# Supplementary Note: Sequence edits in an antibody Fv against a YdeI/OmpD-associated family protein

The surface covered by the binder is a mix of strands and loops: a greasy patch with a tryptophan and an isoleucine, bordered by acidic residues on one side and by basic residues on the other. It belongs to a YdeI/OmpD-associated family protein from *Sphingomonas*, and the sequence used may be a single domain of it. The binder is an antibody Fv, and each chain is numbered sequentially from its first residue.

Target sequence: MPDASFEIALPFDQKTVFGRTRAPVLVTINGHSWRSTVTTIGGTPWLPLRQSNREAAGVREGVAMEVTVTLDTAPRSVDPPEDLRAAIEAAGAWPAWKKLSFTHQREHVEAIEGAKKPETRARRIAKCVAMLSA

Starting binder, heavy and light chains: VH: EVKLVESGGGLVQPGGSLSLSCAASGFTFSSFPMTWVRQPPGKALEWLALIFSKSGGETTEYSASVKGRFTISRDNSQSILYLQMNALRAEDSATYYCTRQSSDPNGMDYWGQGTTLTVSS VL: DIQMTQSPASLSVSVGETVTITCRATKNIDEELAWYQQKQGRSPQLLVYAASNLADGVPSRFSGSGSGTQFSLRINSLQSEDFGNYYCQHGYKFPLTFGGGTKLEIK

In silico complex, binder last:
């Protein structure tokens, strides 16, 4: 239980700035950096500041400080299995694959990986590529 | 240890007023939004009001059921949350809980034991 | 305002069973949903936040899921200490409305 939580209200709307209410970010204070998540309380953005990071950054109440918050852009994607990747590339559909959400990418891969017979797997790969090429 | 203790509940006539307080300890009170939630006997929880932390400007939000009648406020130097309740009605009879609103975990992570208000003639 | 509808309103089940409680929002709330447990005569306690994250100290037999408008709380292998009331609440936009609750009783 993180009993030593300390929170900073942010001066911007996270949905407007980041496109979602929960956004992974890289936070820097006084040269100390860590990964965190911007969250919301009723639409108002907040950044939790746990005791370990507060101490490492030298944060003190009542002392002005500069906080840098940048979107953590590490890509979230699902690596398609080699046969699916080859089919996507052969169809020129790789840009369409990259535009799919993480959830949609995962659903396609799971459907394909769940096929018990090779002919069923091939059919599901063809269906996925057809949808990407539409 | 995070601790929230409500007090000030009692018996009040319709149209009357009452002030609740909540003593907070074990955390940096001024850094957290604080919330009042009530529960009539045998009924569901009802969110009433929130006051933001010092860094959030200590602005306030209210449910429609209490807006204009109830006022949430805080004293950061004493670590006390308040709820001033005016123009009380029978339907305000409930147990009133003080809660801490947190962003991680994102929710009301600590609750007091509650204080009971009864409004009857 | 965003309304939260819980179902069922009550359940009678035996220890060891698996239970699923649902919560529906009238508008998209992304994953900004919390679940609270309230045992008889006690204050509520946070169980789940951001739809699927367990609060500290919550047993792993509890799990939350969902996004958008449809959410679930699942309790595997129900224990005697799990009986009581369960409430969902959104944190997306004021007012921070609770669901009507689900009473979980011993069969």

In the starting model, the heavy chain lay over the greasy patch and its acidic edge. Heavy F52 rested against T44 and W46 of the target, heavy P33 also met W46, and heavy F32 touched S5 and E7. From CDR-H3, heavy S102 and S103 hydrogen-bonded to E7, heavy D104 formed a salt bridge with R50, and heavy N106 bonded to the backbone of T40. The light chain faced the basic side, with light D30 paired with K15 and light E31 and E32 lying against R22. Light F94 covered I41 and G42.

The structures and the binding effects reported here were all computed by a structure prediction model, and none was measured in a laboratory. In each round, edits were made to the parent sequence, meaning the best design so far.

**Round 1.** The edits were heavy F52Y/P33A. The read on this pair was a probable loss in affinity, and a large one, so the parent sequence stood. Both residues had been in contact with W46, and F52 also with T44. The variant gave no reliable placement, so its new contacts cannot be described. A likely factor is that tyrosine brought a polar hydroxyl to a greasy contact while alanine offered less surface than proline, but the two effects were not separated.

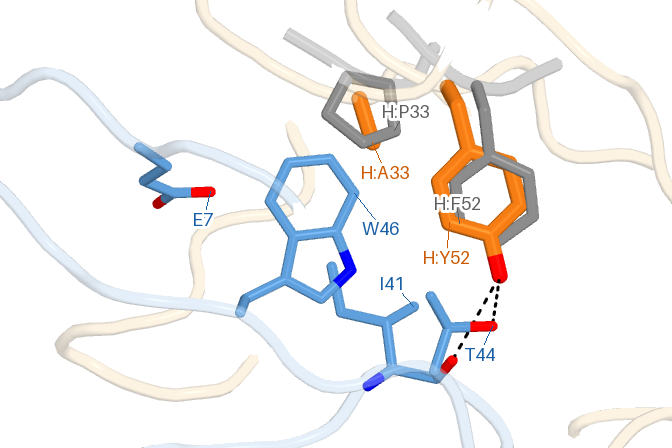
Heavy F52Y and P33A near target residues E7, I41, T44 and W46, with the old side chains in gray, the new ones in orange and the target's residues in blue. Throughout, dashed lines are the polar contacts of just the one model drawn; the description keeps to bonds found in a majority of the models.

**Round 2.** The edits were heavy S30N with light G91D/L96Q. The mutant was predicted to bind the target just as the parent sequence does, and it was not carried forward. Heavy N30 kept the hydrogen bond to E61. Light D91 kept its backbone bond with G42, added a side-chain bond to the backbone of G42, and touched I41. Light Q96 stayed at the margin, as L96 had. Heavy P33 also reached I41. The contacts do not show why these additions brought no predicted benefit.

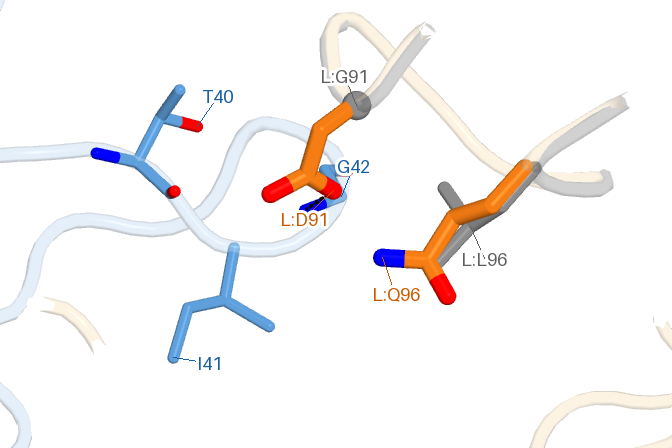
Light G91D and L96Q near target residues T40, I41 and G42, with the old binder laid onto the new pose.

**Round 3.** The edits were heavy G26L/F32M/S55L. Entry for this variant: impaired binder, by prediction, and the parent sequence was retained. Heavy M32 still met S5 and E7, as F32 had. Heavy L55 now lay against F6, where S55 had made only glancing contacts. Heavy L26, like G26, had no lasting contact with the target. Heavy S103 and D104 even gained backbone hydrogen bonds, to T39 and R50. The listed contacts therefore do not explain the loss.

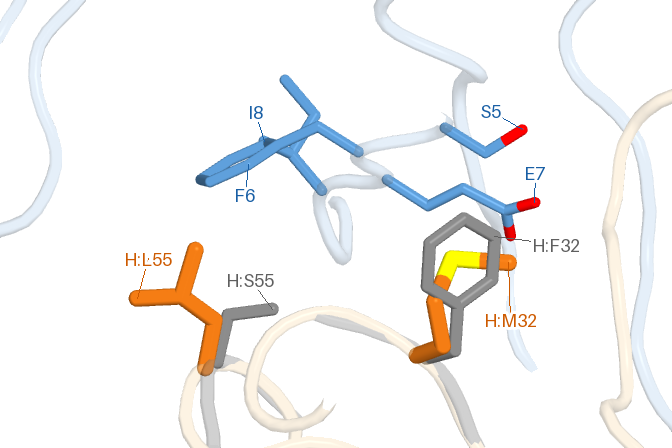
Heavy F32M and S55L near target residues S5, F6, E7 and I8, with the old binder laid onto the new pose.

**Round 4.** The edits were heavy S102I/D104E. The read here was a probable loss in affinity, and neither edit was kept. In the parent sequence, S102 hydrogen-bonded to E7, while D104 touched P48 and formed the salt bridge with R50. No trustworthy pose was obtained for the variant. Isoleucine has no polar side-chain group with which to replace the serine's bond to E7, which may have contributed. Glutamate keeps the charge of aspartate but is longer, and its share of the loss is unknown.

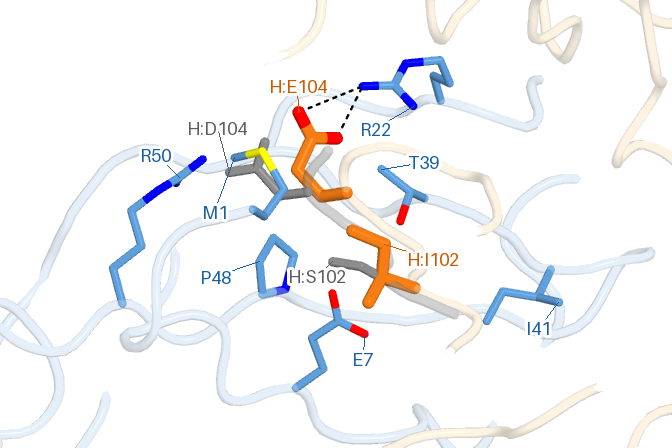
Heavy D104E and S102I near target residues M1, E7, R22, T39, I41, P48 and R50.

**Round 5.** The edits were heavy T28M with light A50W/F94N. This mutant was predicted to bind the target far less avidly than the parent sequence, which was left unchanged. Light F94 had covered I41 and G42, light A50 had met R22, and heavy T28 had only brushed F6 and E61. The variant's placement was too uncertain to read. One plausible cause is the exchange of a greasy ring for a polar asparagine beside I41, although the bulky tryptophan at light 50 could equally be involved.

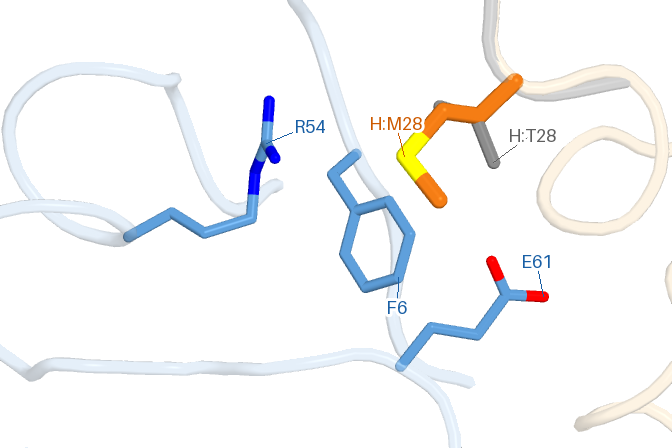
Heavy T28M near target residues F6, R54 and E61, with the variant laid onto the earlier design's pose.

**Round 6.** The edits were heavy S30N with light G91R/Y92R. Entry for this variant: impaired binder, as modelled, and it was set aside. Light R91 gained a side-chain bond to the backbone of T40 and kept the backbone bond with G42. Light R92 kept its backbone bond with G43 but lost the tyrosine's contact with T21. Nearby, light D30 and E32 lost their bonds to T21, and E32 moved off R22. Heavy N30 no longer bonded to E61. Two added positive charges probably sat poorly on the side of the target that carries K15, R20 and R22.

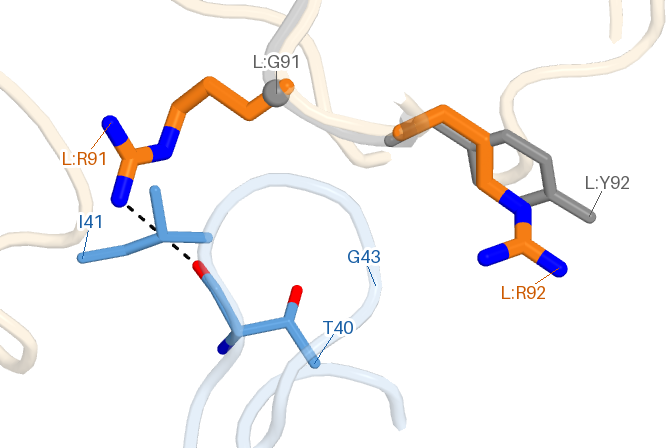
Light G91R and Y92R near target residues T40, I41 and G43, with the old binder laid onto the new pose.

**Round 7.** The edits were heavy S31D/S55R/S103F. The read on this trio was a probable gain in affinity, and all three were carried into the parent sequence. Heavy R55 formed salt bridges with E7 and E61, bonded to the backbone of S5 and lay against F6. Heavy F103 gave up the serine's hydrogen bonds to E7 but covered E7, I41 and W46. Heavy D31 exchanged F6 for A4 and S5, with a side-chain bond to the backbone of S5. Heavy P33 lost W46, and D104 lost P48. Opposite charges at position 55 and a greasy ring at 103 suit their surroundings, though the gain cannot be divided among the edits.

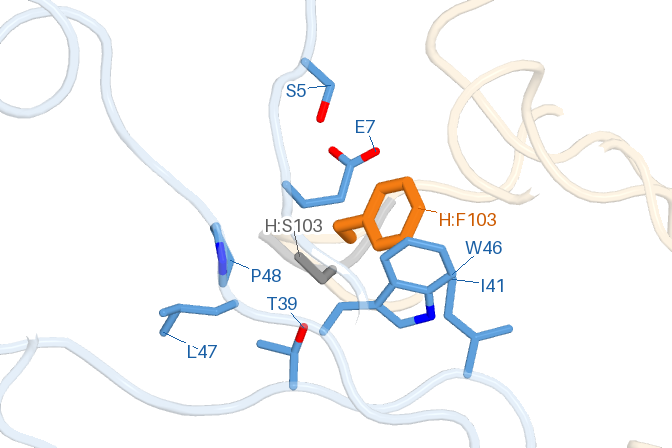
Heavy S103F near target residues S5, E7, T39, I41, W46, L47 and P48.

**Round 8.** The edits were heavy L50Y/D104S/N106D. This mutant was expected to bind the target far less avidly than the parent sequence, which stayed as it was. D104 had held its salt bridge with R50, N106 had bonded to R22 and to the backbone of T40, and L50 had only grazed I41. The variant had no dependable pose. Serine carries no charge to pair with R50, a probable part of the loss, but the other two edits were not tested apart from it.

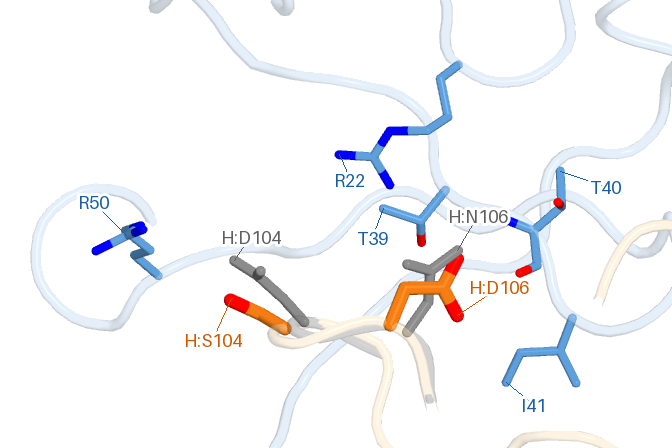
Heavy N106D and D104S near target residues R22, T39, T40, I41 and R50, with the variant laid onto the earlier design's pose.

**Round 9.** The edits were heavy G26I/S53N/P105Q. Entry for this variant: improved binder, by prediction, and all three edits joined the parent sequence. Heavy N53 hydrogen-bonded to E7, which S53 had only grazed. Heavy I26 and Q105 made slight contacts at most, with P2 and D3 and with R22 respectively. Elsewhere, the backbone of heavy D104 bonded to R22, and light E32 formed a salt bridge with R22. Asparagine's polar side chain suits the acidic E7, so it may have helped, but the gain belongs to the set.

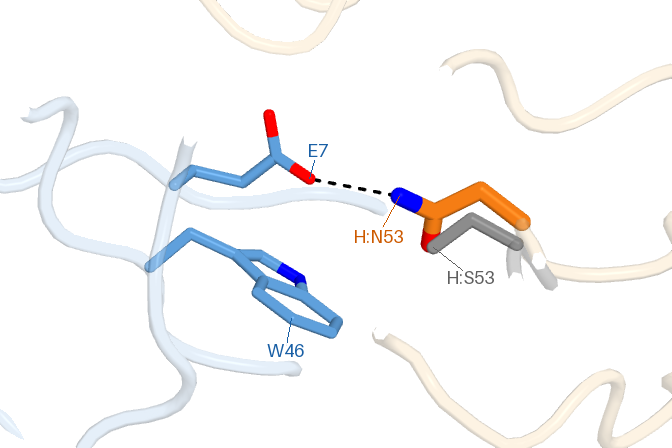
Heavy S53N near target residues E7 and W46.

**Round 10.** The edits were light K93Y/L96F. The read on this pair was a probable loss in affinity, and the parent sequence was kept. Both new rings gained contact, Y93 with G43 and F96 with I41 and G42. In exchange, light F94 lost its backbone bond with G42, light E31 left R22, and heavy F52 left T44. The added bulk may have disturbed neighbors that were already well placed.

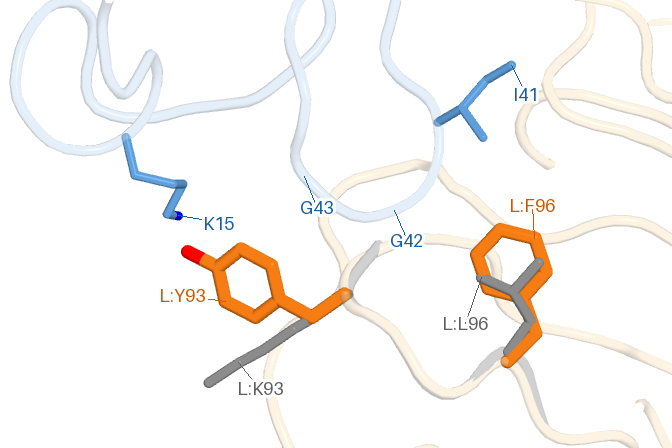
Light K93Y and L96F near target residues K15, I41, G42 and G43, with the old binder laid onto the new pose.

**Round 11.** The edits were heavy D31T/S102L with light K93Q. This mutant was predicted to bind the target far less avidly than the parent sequence, and none of its edits was adopted. The edited positions changed little: T31 kept its contact with S5 and the bond to its backbone, L102 still only grazed I41, and Q93 stayed near G42. The losses lay elsewhere, in the salt bridges from heavy R55 to E7 and from light D30 to K15. Losing those charge pairs fits a weaker prediction, but the contacts do not show which edit caused it.

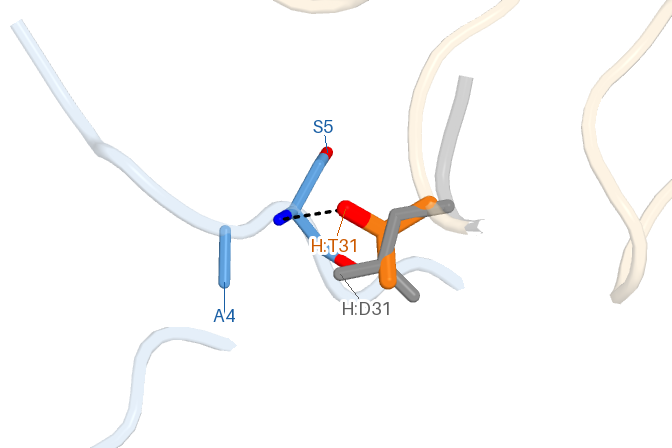
Heavy D31T near target residues A4 and S5.

**Round 12.** The edits were heavy N106F with light D30E. Entry for this variant: impaired binder, as computed, and the parent sequence did not change. Light E30 kept the salt bridge with K15 and the bonds to T21. Heavy F106 lost the asparagine's bond to the backbone of T40 and its contact with I41. Phenylalanine cannot make that side-chain bond, so position 106 is the likelier source of the loss, though this was not isolated.

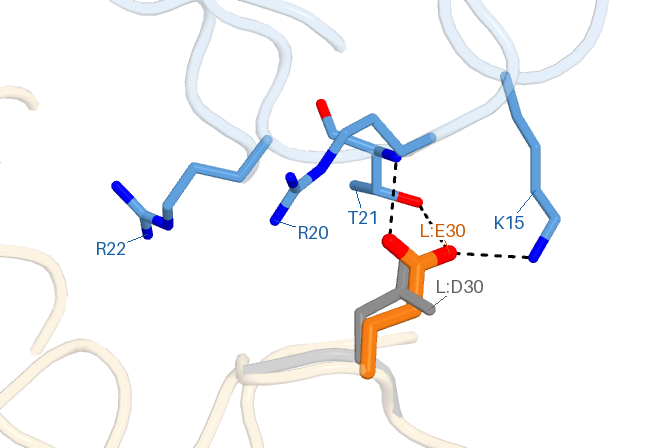
Light D30E near target residues K15, R20, T21 and R22, with the old binder laid onto the new pose.

**Round 13.** The edits were heavy L50W/F103W with light F94M. The read on this set was a probable and large loss in affinity, and it was dropped. Heavy W103 kept E7, I41 and W46 and added a hydrogen bond to E7, while W50 gained I41 and G42. Against this, light M94 lost I41 and the backbone bond with G42, heavy F52 lost I41 and T44, and heavy R100 lost its salt bridge with D3. Two larger side chains may have crowded the greasy patch.

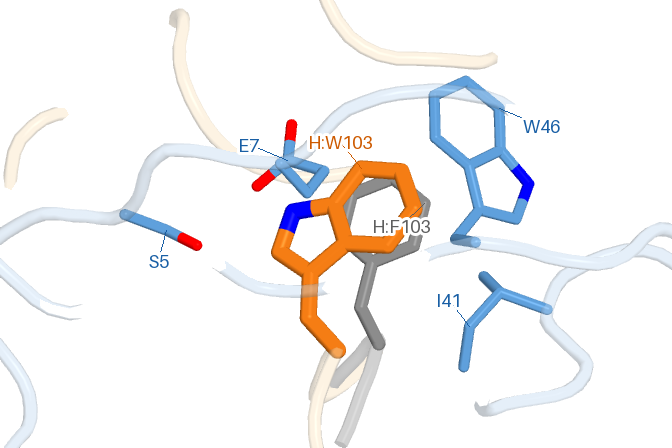
Heavy F103W near target residues S5, E7, I41 and W46, with the old binder laid onto the new pose.

**Round 14.** The edits were heavy N53H with light E31Y/F94S. This mutant was expected to bind the target less avidly than the parent sequence, which was retained. Heavy H53 kept the bond to E7 and added W46. Light Y31 still touched R20 but lost the glutamate's salt bridge with it, and light S94 lost I41 and the backbone bond with G42. Tyrosine has no negative charge to offer R20, and serine little greasy surface for I41. Both probably counted.

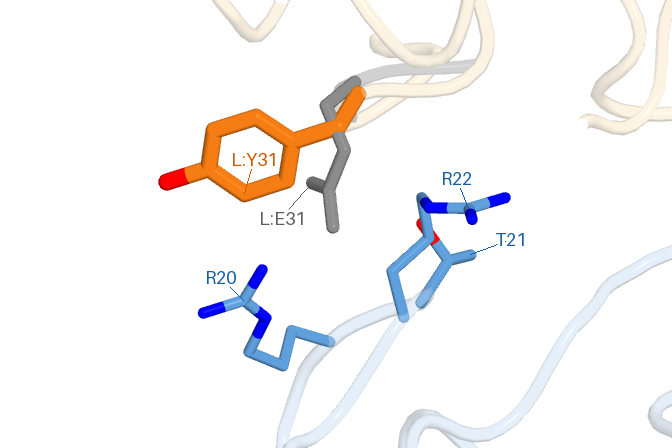
Light E31Y near target residues R20, T21 and R22, with the old binder laid onto the new pose.

**Round 15.** The edits were heavy S102R with light N53D. Entry for this variant: improved binder, by prediction, and both edits entered the parent sequence. Heavy R102 lay against P2, whereas S102 had only grazed I41. Light D53 came marginally near S101. Light Y49 gained a hydrogen bond to H104, and heavy R55 touched E7 more fully. There were costs: light E32 lost its salt bridge with R22, and heavy D104 sat close to the like-charged E107. The contacts only partly account for the gain.

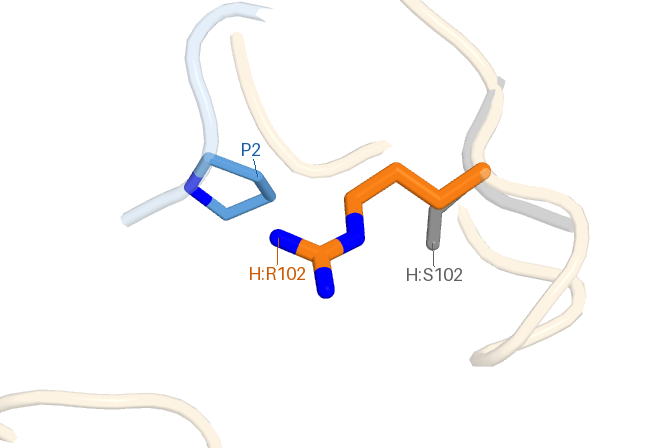
Heavy S102R near target residue P2, with the old binder laid onto the new pose.

**Round 16.** The edits were heavy F103L/N106K. The read on this pair was a probable loss in affinity, again a large one, and the parent sequence stood. Heavy L103 kept E7 and W46 but lost I41 and the backbone bond to T39. Heavy K106 lost the bond to the backbone of T40 and came only marginally near E107. Heavy N53 and R55 also lost their polar contacts with E7. Leucine's smaller, non-aromatic side chain probably filled the patch less well.

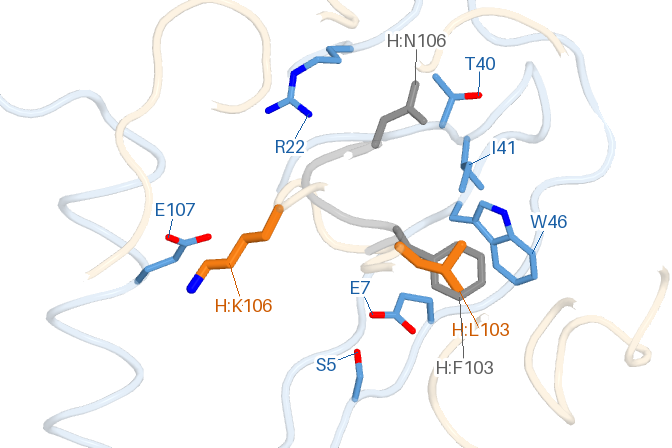
Heavy F103L and N106K near target residues S5, E7, R22, T40, I41, W46 and E107.

The best design overall was the parent sequence as it stood after round 15. It carried heavy G26I/S31D/S53N/S55R/S102R/S103F/P105Q and light N53D, and was predicted to bind far better than the starting binder.

Final binder, heavy and light chains: VH: EVKLVESGGGLVQPGGSLSLSCAASIFTFSDFPMTWVRQPPGKALEWLALIFNKRGGETTEYSASVKGRFTISRDNSQSILYLQMNALRAEDSATYYCTRQRFDQNGMDYWGQGTTLTVSS VL: DIQMTQSPASLSVSVGETVTITCRATKNIDEELAWYQQKQGRSPQLLVYAASDLADGVPSRFSGSGSGTQFSLRINSLQSEDFGNYYCQHGYKFPLTFGGGTKLEIK

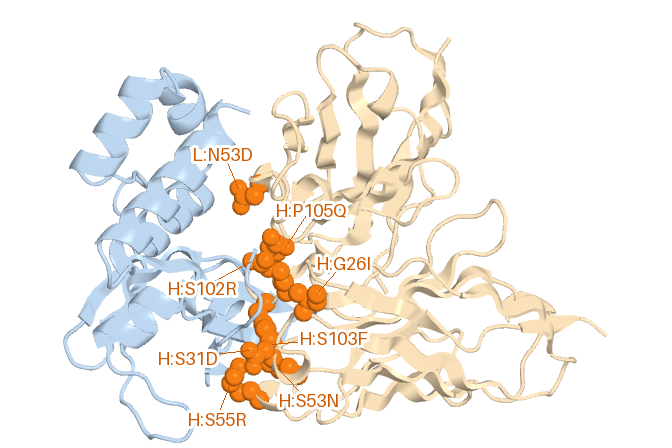
The whole final complex, with the target in pale blue, the binder in pale orange and the side chains that differ from the start as orange spheres.

**What this target wants from a binder.** The predictions favored a greasy center with charged edges. At the center, around I41 and W46, they favored phenylalanine at heavy 103 and heavy 52 and at light 94. Every replacement tried at these three positions after phenylalanine was in place fell in a losing set, whether larger, smaller or more polar, though always alongside other edits.

Toward the acidic E7 and E61, they favored arginine at heavy 55 and a polar side chain at heavy 53. Asparagine served at 53, and histidine kept the same bond within a losing set. Toward the basic K15, R20 and R22, they favored acids at light 30, 31 and 32, and the set that placed arginines at light 91 and 92 lost. In CDR-H3, they favored aspartate at heavy 104, facing R50, and asparagine at heavy 106, bonded to the backbone of T40. All substitutions tried at those two positions came in losing sets. Arginine at heavy 102 came with a gain, while isoleucine and leucine there came with losses.

What the predictions advised against was extra bulk beside the G42 and G43 loop, and any trade of these charged or hydrogen-bonding side chains for greasy ones. New contacts alone were a poor guide, since several losing variants gained some while giving up others nearby. Because no edit was tested alone, each preference remains provisional.